Student: The target is cytochrome c from a Rhodothermaceae bacterium. Its site consists mostly of loops, with a short helical stretch alongside.

Its sequence is: MVFRPAPIGCMSGMLAIMLWLALPSSTIAQTASADGEALYLTRCGSCHQADGEGITGVFPPLNEIDWVTGDKGRLIRIVLDGVMGEMQVGNTVYSGAMPPWKTFLGDQEMAALLTYIRTTWDNDASAVTENEVMLVRKATSDRTQAWTAEELADEANQGIPGSFGFFLSPSDTTGSN

The starting minibinder, two helices joined by a loop, is: SEEEEDAHATRAFLAQERIVLEEIAGNGLSPEDLERFLRFLRAMRRMFERFLERRAEGRRRRQ

Modelled complex:
């Protein structure tokens, strides 16, 4: 009767197949599009709190903060590679470290998370798309260091790559003239 | 109270350390990436310890 299912190596192999069929990918895909709040609460909420107000003097607020509602490319960079050092947040200087998330969150997850942060509480900023995250991740893929606030003030480290890349390729069009 | 606020901040800090450590354990990082994350954890801990020290110093000045 159960003499020869042994190729899978254990009964869990059969159960894994059955569980796969019982938990269709469509459920995961549906929750992924709505997961920004869940990702925030599980990954960021311990520090920045459910209301985005942080903990004064330790973990900066995200509500009504230019670092959050301002340039999307800058915010994507912060969450991909982290930030370290002194940083003016609202009227307060924070000094610390936020870990990089690029290894742990894919582009879809990052886009959902950042869209939630930019549109919840009293924030009313534009959404972040998966493609915008992908472009910034590609452009910063060689980075191994946290950002500093000084680096992020440089316009070269803001915005979504590709729009300026196409514009700046004119060095080929002007050549040596 | 201030002690309750500091206990809350401590739990928040420790929860974040755990989250990062669990992600590190689950992902099989290169030695370079592991060292990068360990530097971050040390920096976060130093920042948090300075925060607690400033709070304790403030309490002493008020007493």
């Amino acid at each position: 009767m159960v003499f020869r299912p042994a190729p899978i190596g254990c009964m869990s192999g059969m159960l894994a197949i059955m569980l796969w069929l019982a938990l269709p990918s469509s459920t995961i895909a549906q929750t992924a599009s709505a997961d920004g709040e869940a990702l925030y609460l599980t990954r960021c909420g311990s520090c920045h709190q459910a209301d985005g107000e942080g903990i004064t003097g330790v973990f900066p607020p995200l509500n009504e903060i230019d670092w959050v509602t301002g340039d999307k490319g800058r915010l994507i960079r912060i969450v991909l590679d982290g930030v370290m050092g002194e940083m003016q947040v609202g009227n307060t200087v924070y000094s610390g470290a936020m870990p990089p998330w690029k290894t742990f969150l894919g582009d879809q997850e990052m886009a959902a998370l950042l869209t939630y942060i930019r549109t919840t509480w009293d924030n009313d900023a534009s959404a972040v798309t998966e493609n915008e995250v992908m472009l910034v991740r590609k452009a910063t893929s060689d980075r191994t260091q946290a950002w500093t606030a000084e680096e992020l003030a440089d316009e070269a480290n803001q915005g979504i790559p590709g729009s300026f890349g196409f514009f700046l390729s004119p060095s080929d069009t002007t050549g040596s003239n | 109270s201030e002690e309750e606020e500091d206990a809350h901040a401590t739990r928040a800090f420790l929860a974040q350390e755990r989250i990062v450590l669990e992600e590190i354990a689950g992902n099989g990082l290169s030695p370079e990436d592991l060292e990068r994350f360990l530097r971050f954890l040390r920096a976060m801990r130093r920042m948090f310890e300075r925060f607690l020290e400033r709070r304790a110093e403030g309490r002493r000045r008020r007493q």

Tutor: Every structure and binding effect here is a computational prediction, with no experimental measurement behind it. Each design is compared with the parent sequence, meaning the best so far, and replacements are always in the binder.

Student: Is Asn27Met a favourable replacement for binding?

Tutor: No, it is predicted to be unfavourable. Asn27, in the binder's loop, rests against target Phe104. With the longer, nonpolar methionine, no reliable bound arrangement emerges, so its contacts are unknown.

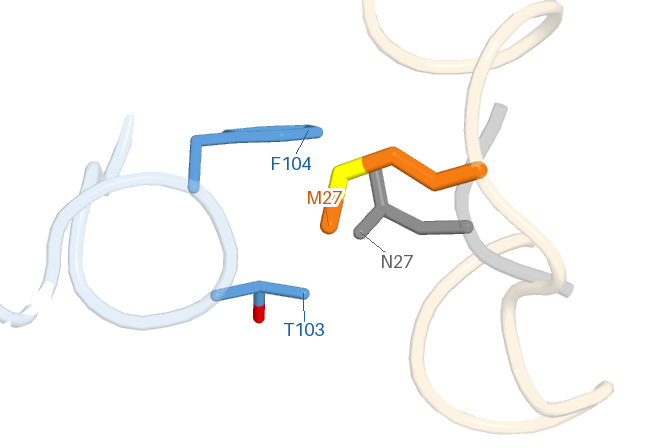
Asn27Met near target Thr103 and Phe104, with the old side chain gray, the new one orange and target residues blue. Dashes in these pictures mark polar contacts in a single prediction; the text counts only contacts that most of the models share.

Student: Does Asn27Trp weaken or strengthen the grip?

Tutor: It weakens the predicted grip. An indole could in principle stack on target Phe104, but this design cannot be placed with confidence.

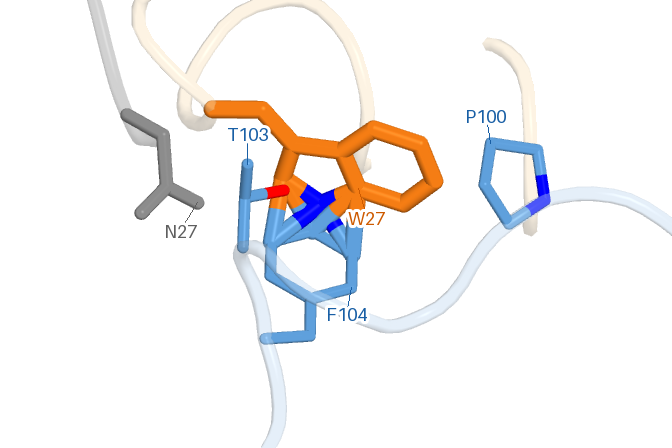
Asn27Trp with target Pro100, Thr103 and Phe104.

Student: Does Ala9Met/Phe40Val hold on as well as the parent sequence?

Tutor: No, its computed hold is far poorer. Ala9 in the first helix meets target Ile55, while Phe40 in the second covers a patch including target Met84 and Ala97 through Pro100. The new placement is uncertain, and neither replacement can be blamed alone.

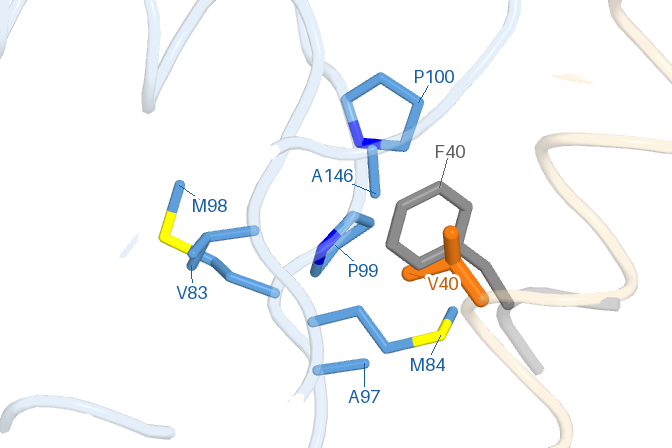
Phe40Val with target Met84 and Ala97 through Pro100.

Student: Is Phe40Met favourable?

Tutor: No, it is modelled as unfavourable here, with no dependable pose. This parent sequence may rely on the broad, rigid ring to seat it on that nonpolar patch.

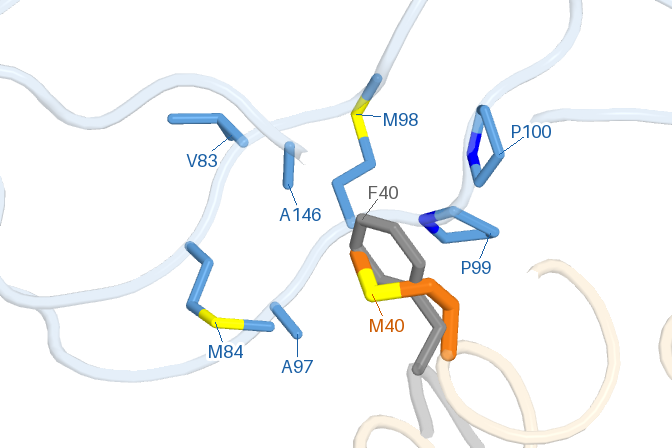
Phe40Met with target Met84, Pro99 and Pro100.

Student: What does Asn27Leu do to the grip?

Tutor: It is expected to weaken it, and the binder's position is again unresolved. Like methionine and tryptophan, leucine suggests that hydrophobic bulk suits this loop position poorly, despite target Phe104 nearby.

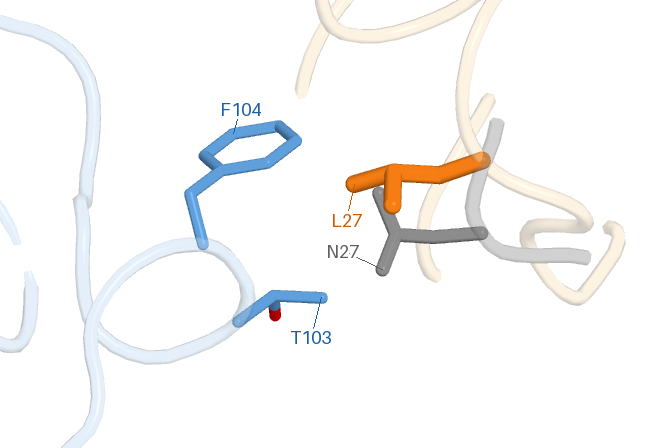
Asn27Leu beside target Thr103 and Phe104.

Student: Does Glu23Trp hold on as well as before?

Tutor: No, less well in the prediction. Glu23, in the first helix, forms a salt bridge with target Arg43 and touches target Phe104. Tryptophan cannot supply that charge, a plausible cause, though its own contacts remain uncertain.

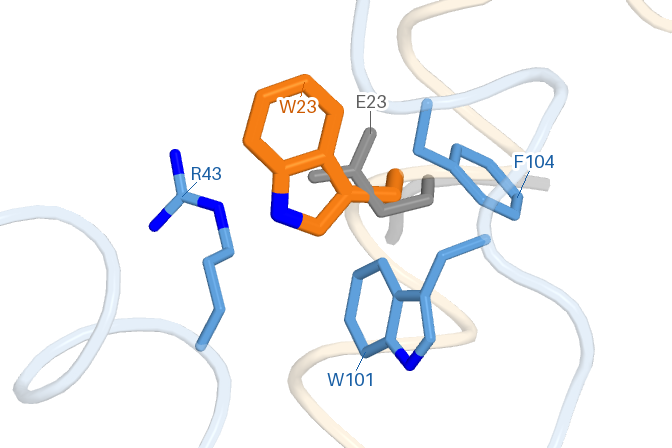
Glu23Trp with target Arg43, Trp101 and Phe104.

Student: Is Gln16Glu/Arg36Asn favourable?

Tutor: It is predicted to be neutral. In the first helix, Glu16 keeps glutamine's hydrogen bond to target Ser46 and its contact with Cys47. In the second, Arg36 has a salt bridge to target Asp81 and hydrogen bonds to the backbones of Asp81 and Thr144, whereas Asn36 only grazes Thr144. Those arginine bonds may therefore contribute little overall.

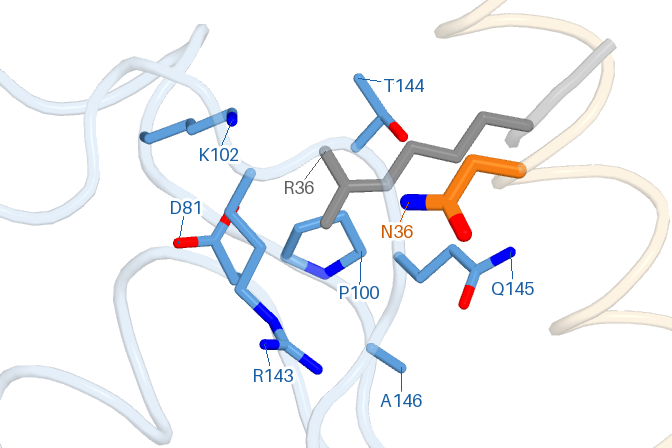
Arg36Asn with target Asp81, Lys102 and Thr144.

Student: Does Ile19Tyr/Leu29Tyr tighten or loosen the grip?

Tutor: It loosens the modelled grip. Ile19 in the first helix lies against target Trp101, and Leu29 in the loop brushes target Thr103. The tyrosines may be too bulky, but without a trustworthy pose the contacts cannot say.

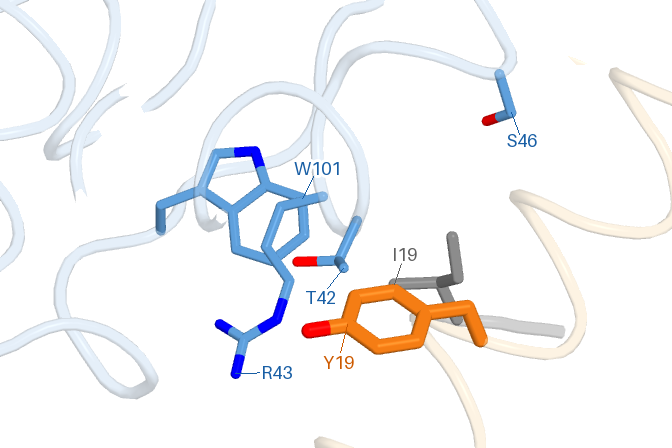
Ile19Tyr laid onto the parent sequence's pose, with target Arg43, Ser46 and Trp101.

Student: Does Asn27Gly hold on as well as the parent sequence?

Tutor: Yes, just as well by prediction, although glycine makes no steady target contact. The touch on target Phe104 seems dispensable. Asparagine and glycine both adopt backbone turns that other residues find difficult, which could explain the pattern here. The starting design remains the parent sequence.

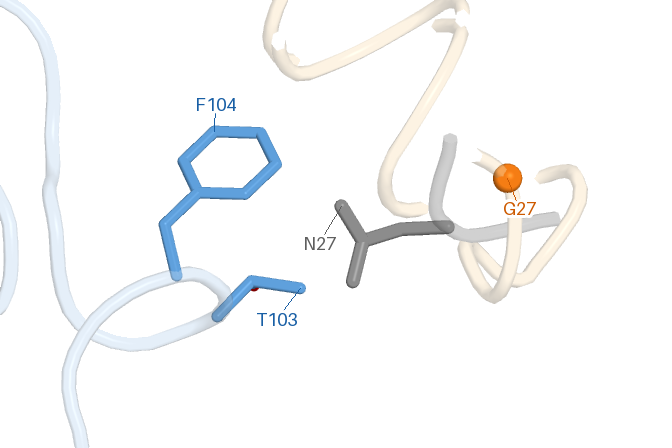
Asn27Gly near target Thr103 and Phe104.

Student: Is His8Arg/Gln16Asn favourable?

Tutor: No, it is computed to be unfavourable. Along the first helix, His8 hydrogen-bonds to target Gln49 and Gln16 to target Ser46. Changing their reach might disrupt either bond, but the new arrangement is too uncertain to tell.

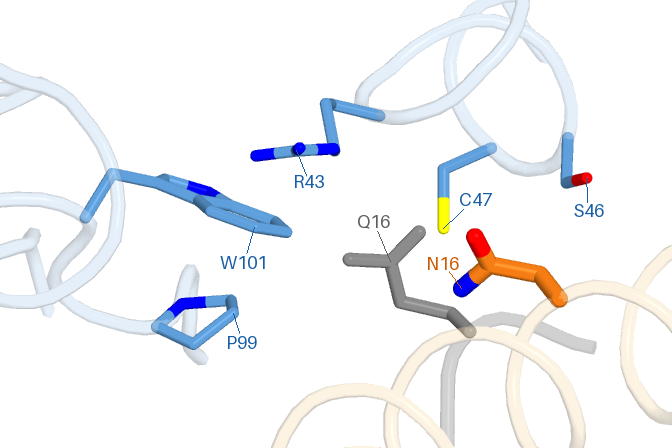
Gln16Asn with target Arg43, Ser46 and Cys47.

Student: Does Met47Phe weaken or strengthen the grip?

Tutor: It greatly strengthens the predicted grip, and this design becomes the parent sequence. Met47, in the second helix, contacts only target Gly96; phenylalanine spreads across target Met84, Gly85, Ser95, Gly96 and Ala97. Glycines leave the backbone exposed, which probably suits a flat ring. Elsewhere, binder Ala12 gains target Phe59 and binder Glu23 gains target Trp101, while binder Arg36 loses its hydrogen bond to the backbone of target Asp81.

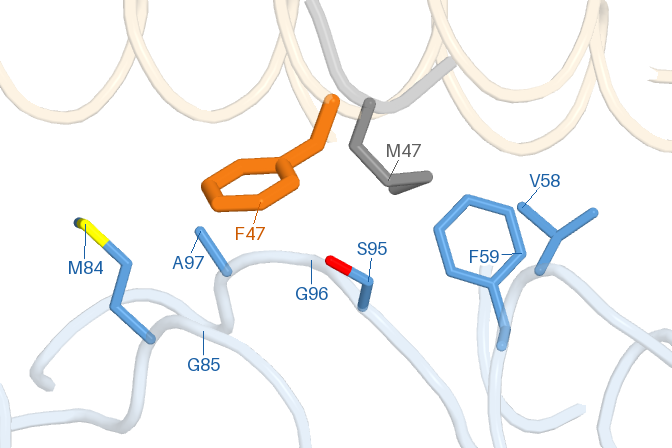
Met47Phe with target Met84, Gly85 and Ser95 through Ala97.

Student: Does Arg36Phe/Phe37Asn hold on as well as that?

Tutor: Yes, and it is predicted to do better, so both replacements carry forward. Arg36 touches target Thr144 but sits near the similarly charged Lys102. Phe36 instead lies against target Pro100, Lys102, Thr144 and Gln145. Next door, Asn37 gives up target Pro100 but keeps Phe104, which binder Ile24 and Leu29 now also reach. Less repulsion and broader packing may explain the gain, though the credit belongs to the pair.

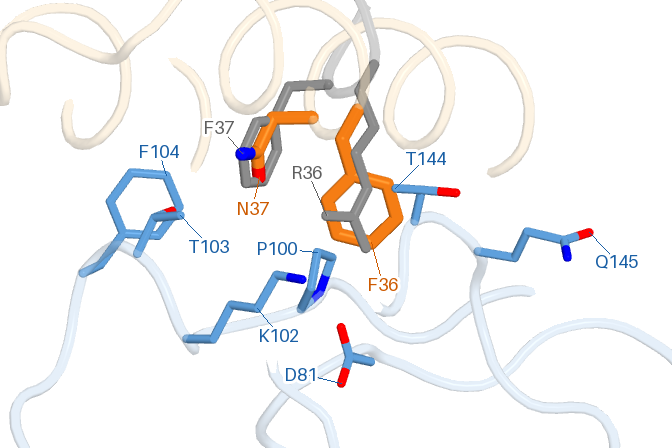
Arg36Phe/Phe37Asn with target Pro100, Lys102, Phe104 and Thr144.

Student: Is Val20Lys favourable?

Tutor: No, it is strongly unfavourable in the prediction. Val20, in the first helix, nestles against target Pro99 and Trp101. Lysine finds no stable contact and the binder sits differently, probably because a long, charged side chain fits that nonpolar spot badly.

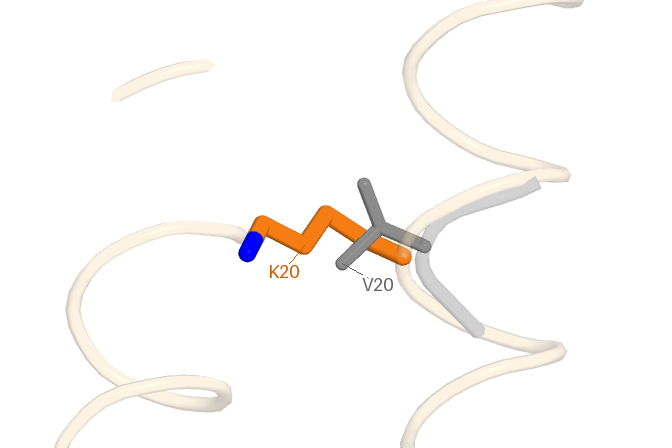
Val20Lys, with the earlier binder laid onto the new pose.

Student: How does Leu29Asp/Asn37Tyr affect the grip?

Tutor: It weakens the computed grip. Asp29 trades leucine's packing against target Phe104 for a hydrogen bond to Thr103. Tyr37 keeps target Phe104, adds Pro100 and also bonds to Thr103. The extra hydrogen bonds may not repay the lost nonpolar contact and the cost of stripping water from polar groups.

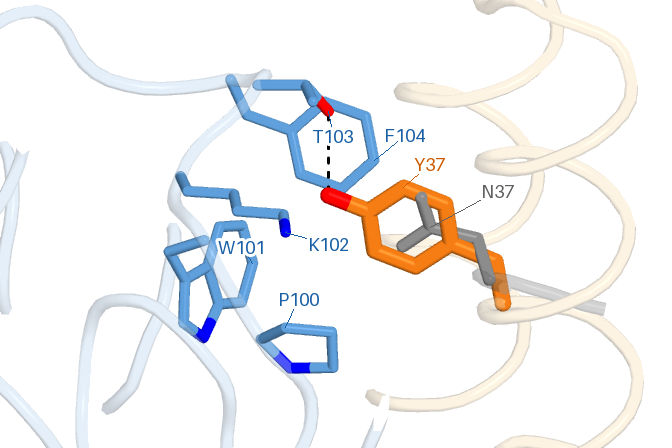
Asn37Tyr with target Pro100, Thr103 and Phe104.

Student: Does His8Val hold on as well as the parent sequence?

Tutor: Yes, about as well in the model. Histidine leans on target Ile55 and valine scarcely reaches it, so that contact appears to matter little.

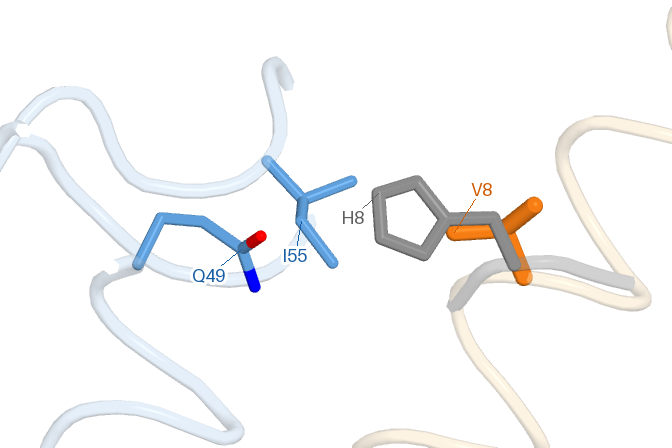
His8Val near target Gln49 and Ile55.

Student: Is Asp33Asn/Phe47Leu favourable?

Tutor: It is predicted to be neither favourable nor harmful. Asn33, in the second helix, keeps aspartate's contact with target Thr103. Leu47 retains only target Met84 and Gly96, and binder Phe48 loses target Val58. At least in this pairing, a ring at position 47 seems optional.

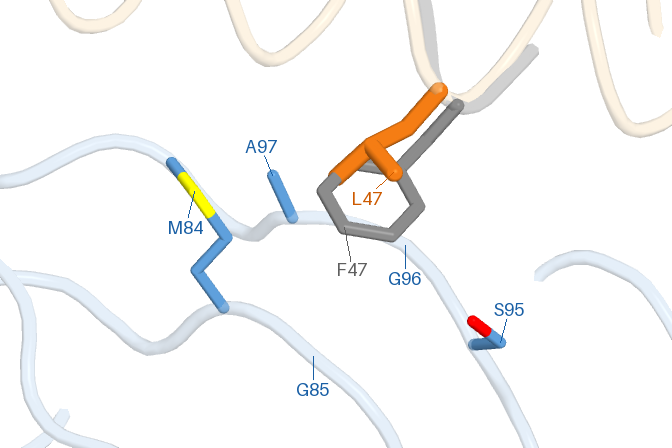
Phe47Leu with target Met84, Ser95 and Gly96.

Student: Does Gln16Val/Glu23Asp strengthen or weaken the grip?

Tutor: It is expected to weaken it. Val16 still touches target Cys47 and Pro99, but loses the hydrogen bonds to target Ser46 and the Arg43 backbone. The shorter Asp23 keeps the salt bridge yet loses target Trp101, which binder Ile19 now touches. Either loss could be responsible.

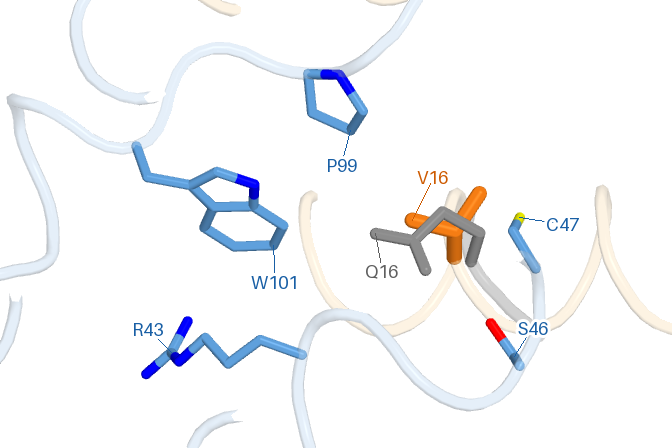
Gln16Val with target Arg43, Ser46, Cys47 and Pro99.

Student: Does Phe47Tyr hold on as well as before?

Tutor: Yes, the predicted hold is essentially unchanged. Tyrosine covers the same target residues, and its hydroxyl brings no evident benefit. The parent sequence keeps phenylalanine.

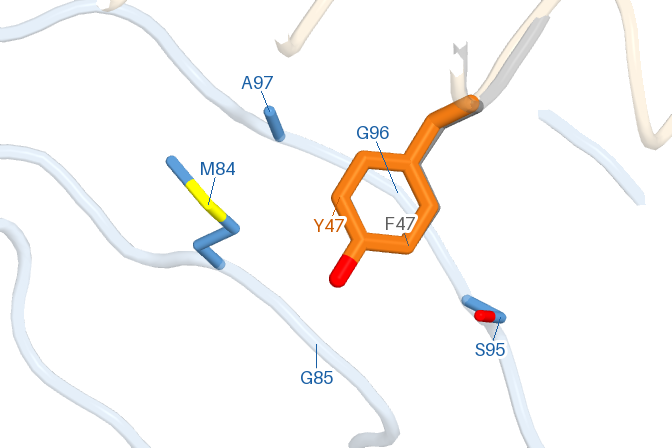
Phe47Tyr with target Met84, Gly85 and Gly96.

Student: Is Phe40Met favourable in this parent sequence?

Tutor: Yes, it is predicted to be favourable, and it is kept. Phe40 contacts target Met84, Ala97 through Pro100, and Ala146; methionine retains only Pro100 and Ala146. Binder Glu32 gains target Thr144 and binder Phe36 gains target Ala146, but contacts are also lost elsewhere, so packing gives no clear explanation. Since the same replacement hurts the starting design, perhaps Phe36 and Phe47 now anchor the helix enough for a flexible side chain to help between them.

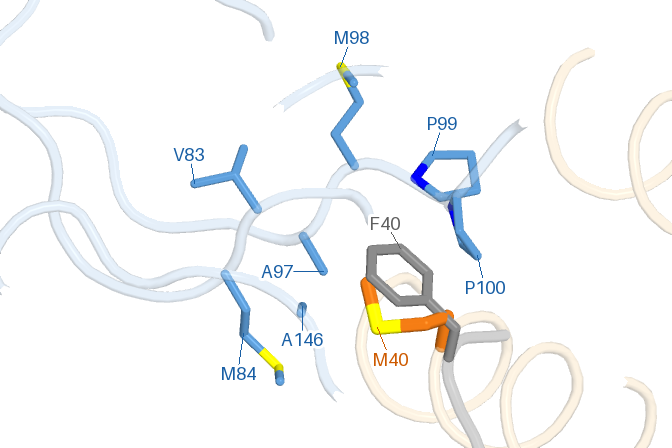
Phe40Met with target Met84, Pro100 and Ala146.

Student: Which design is best overall?

Tutor: The one carrying Arg36Phe/Phe37Asn/Phe40Met/Met47Phe. It is predicted to bind far better than the start, with a confidently modelled interface.

Its sequence is: SEEEEDAHATRAFLAQERIVLEEIAGNGLSPEDLEFNLRMLRAMRRFFERFLERRAEGRRRRQ

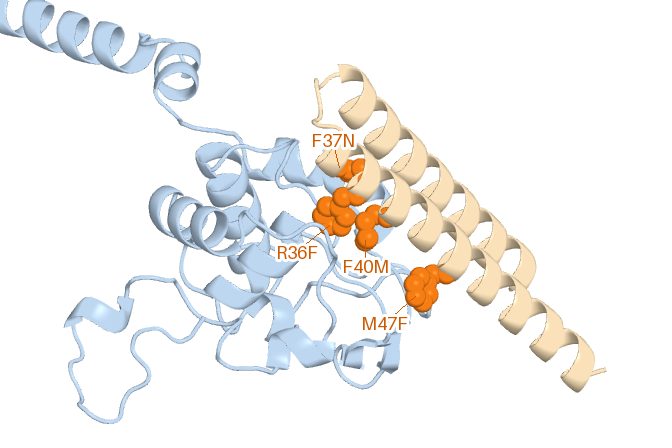
The whole final complex, with the target pale blue, the binder pale orange and side chains that differ from the start as orange spheres.

Student: What does this target want from a binder?

Tutor: The predictions favour a largely nonpolar second helix against the target's loops. Binder position 47 suits phenylalanine or tyrosine over target Met84 and Gly96, with leucine tolerated alongside Asn33. Phe36, paired with Asn37, covers the region around target Pro100 and Lys102. Position 40 prefers methionine with those neighbours in place, but phenylalanine in the starting design.

On the first helix, they favour a small nonpolar Val20 against target Pro99, a hydrogen-bonding side chain of glutamine's length at 16 for target Ser46, and Glu23 opposite target Arg43. In the binder's loop, asparagine or glycine suits 27, and Leu29 lies against target Phe104. They argue against lysine at 20, tryptophan at 23 and hydrophobic bulk at 27, and against assuming that more contacts mean a better design.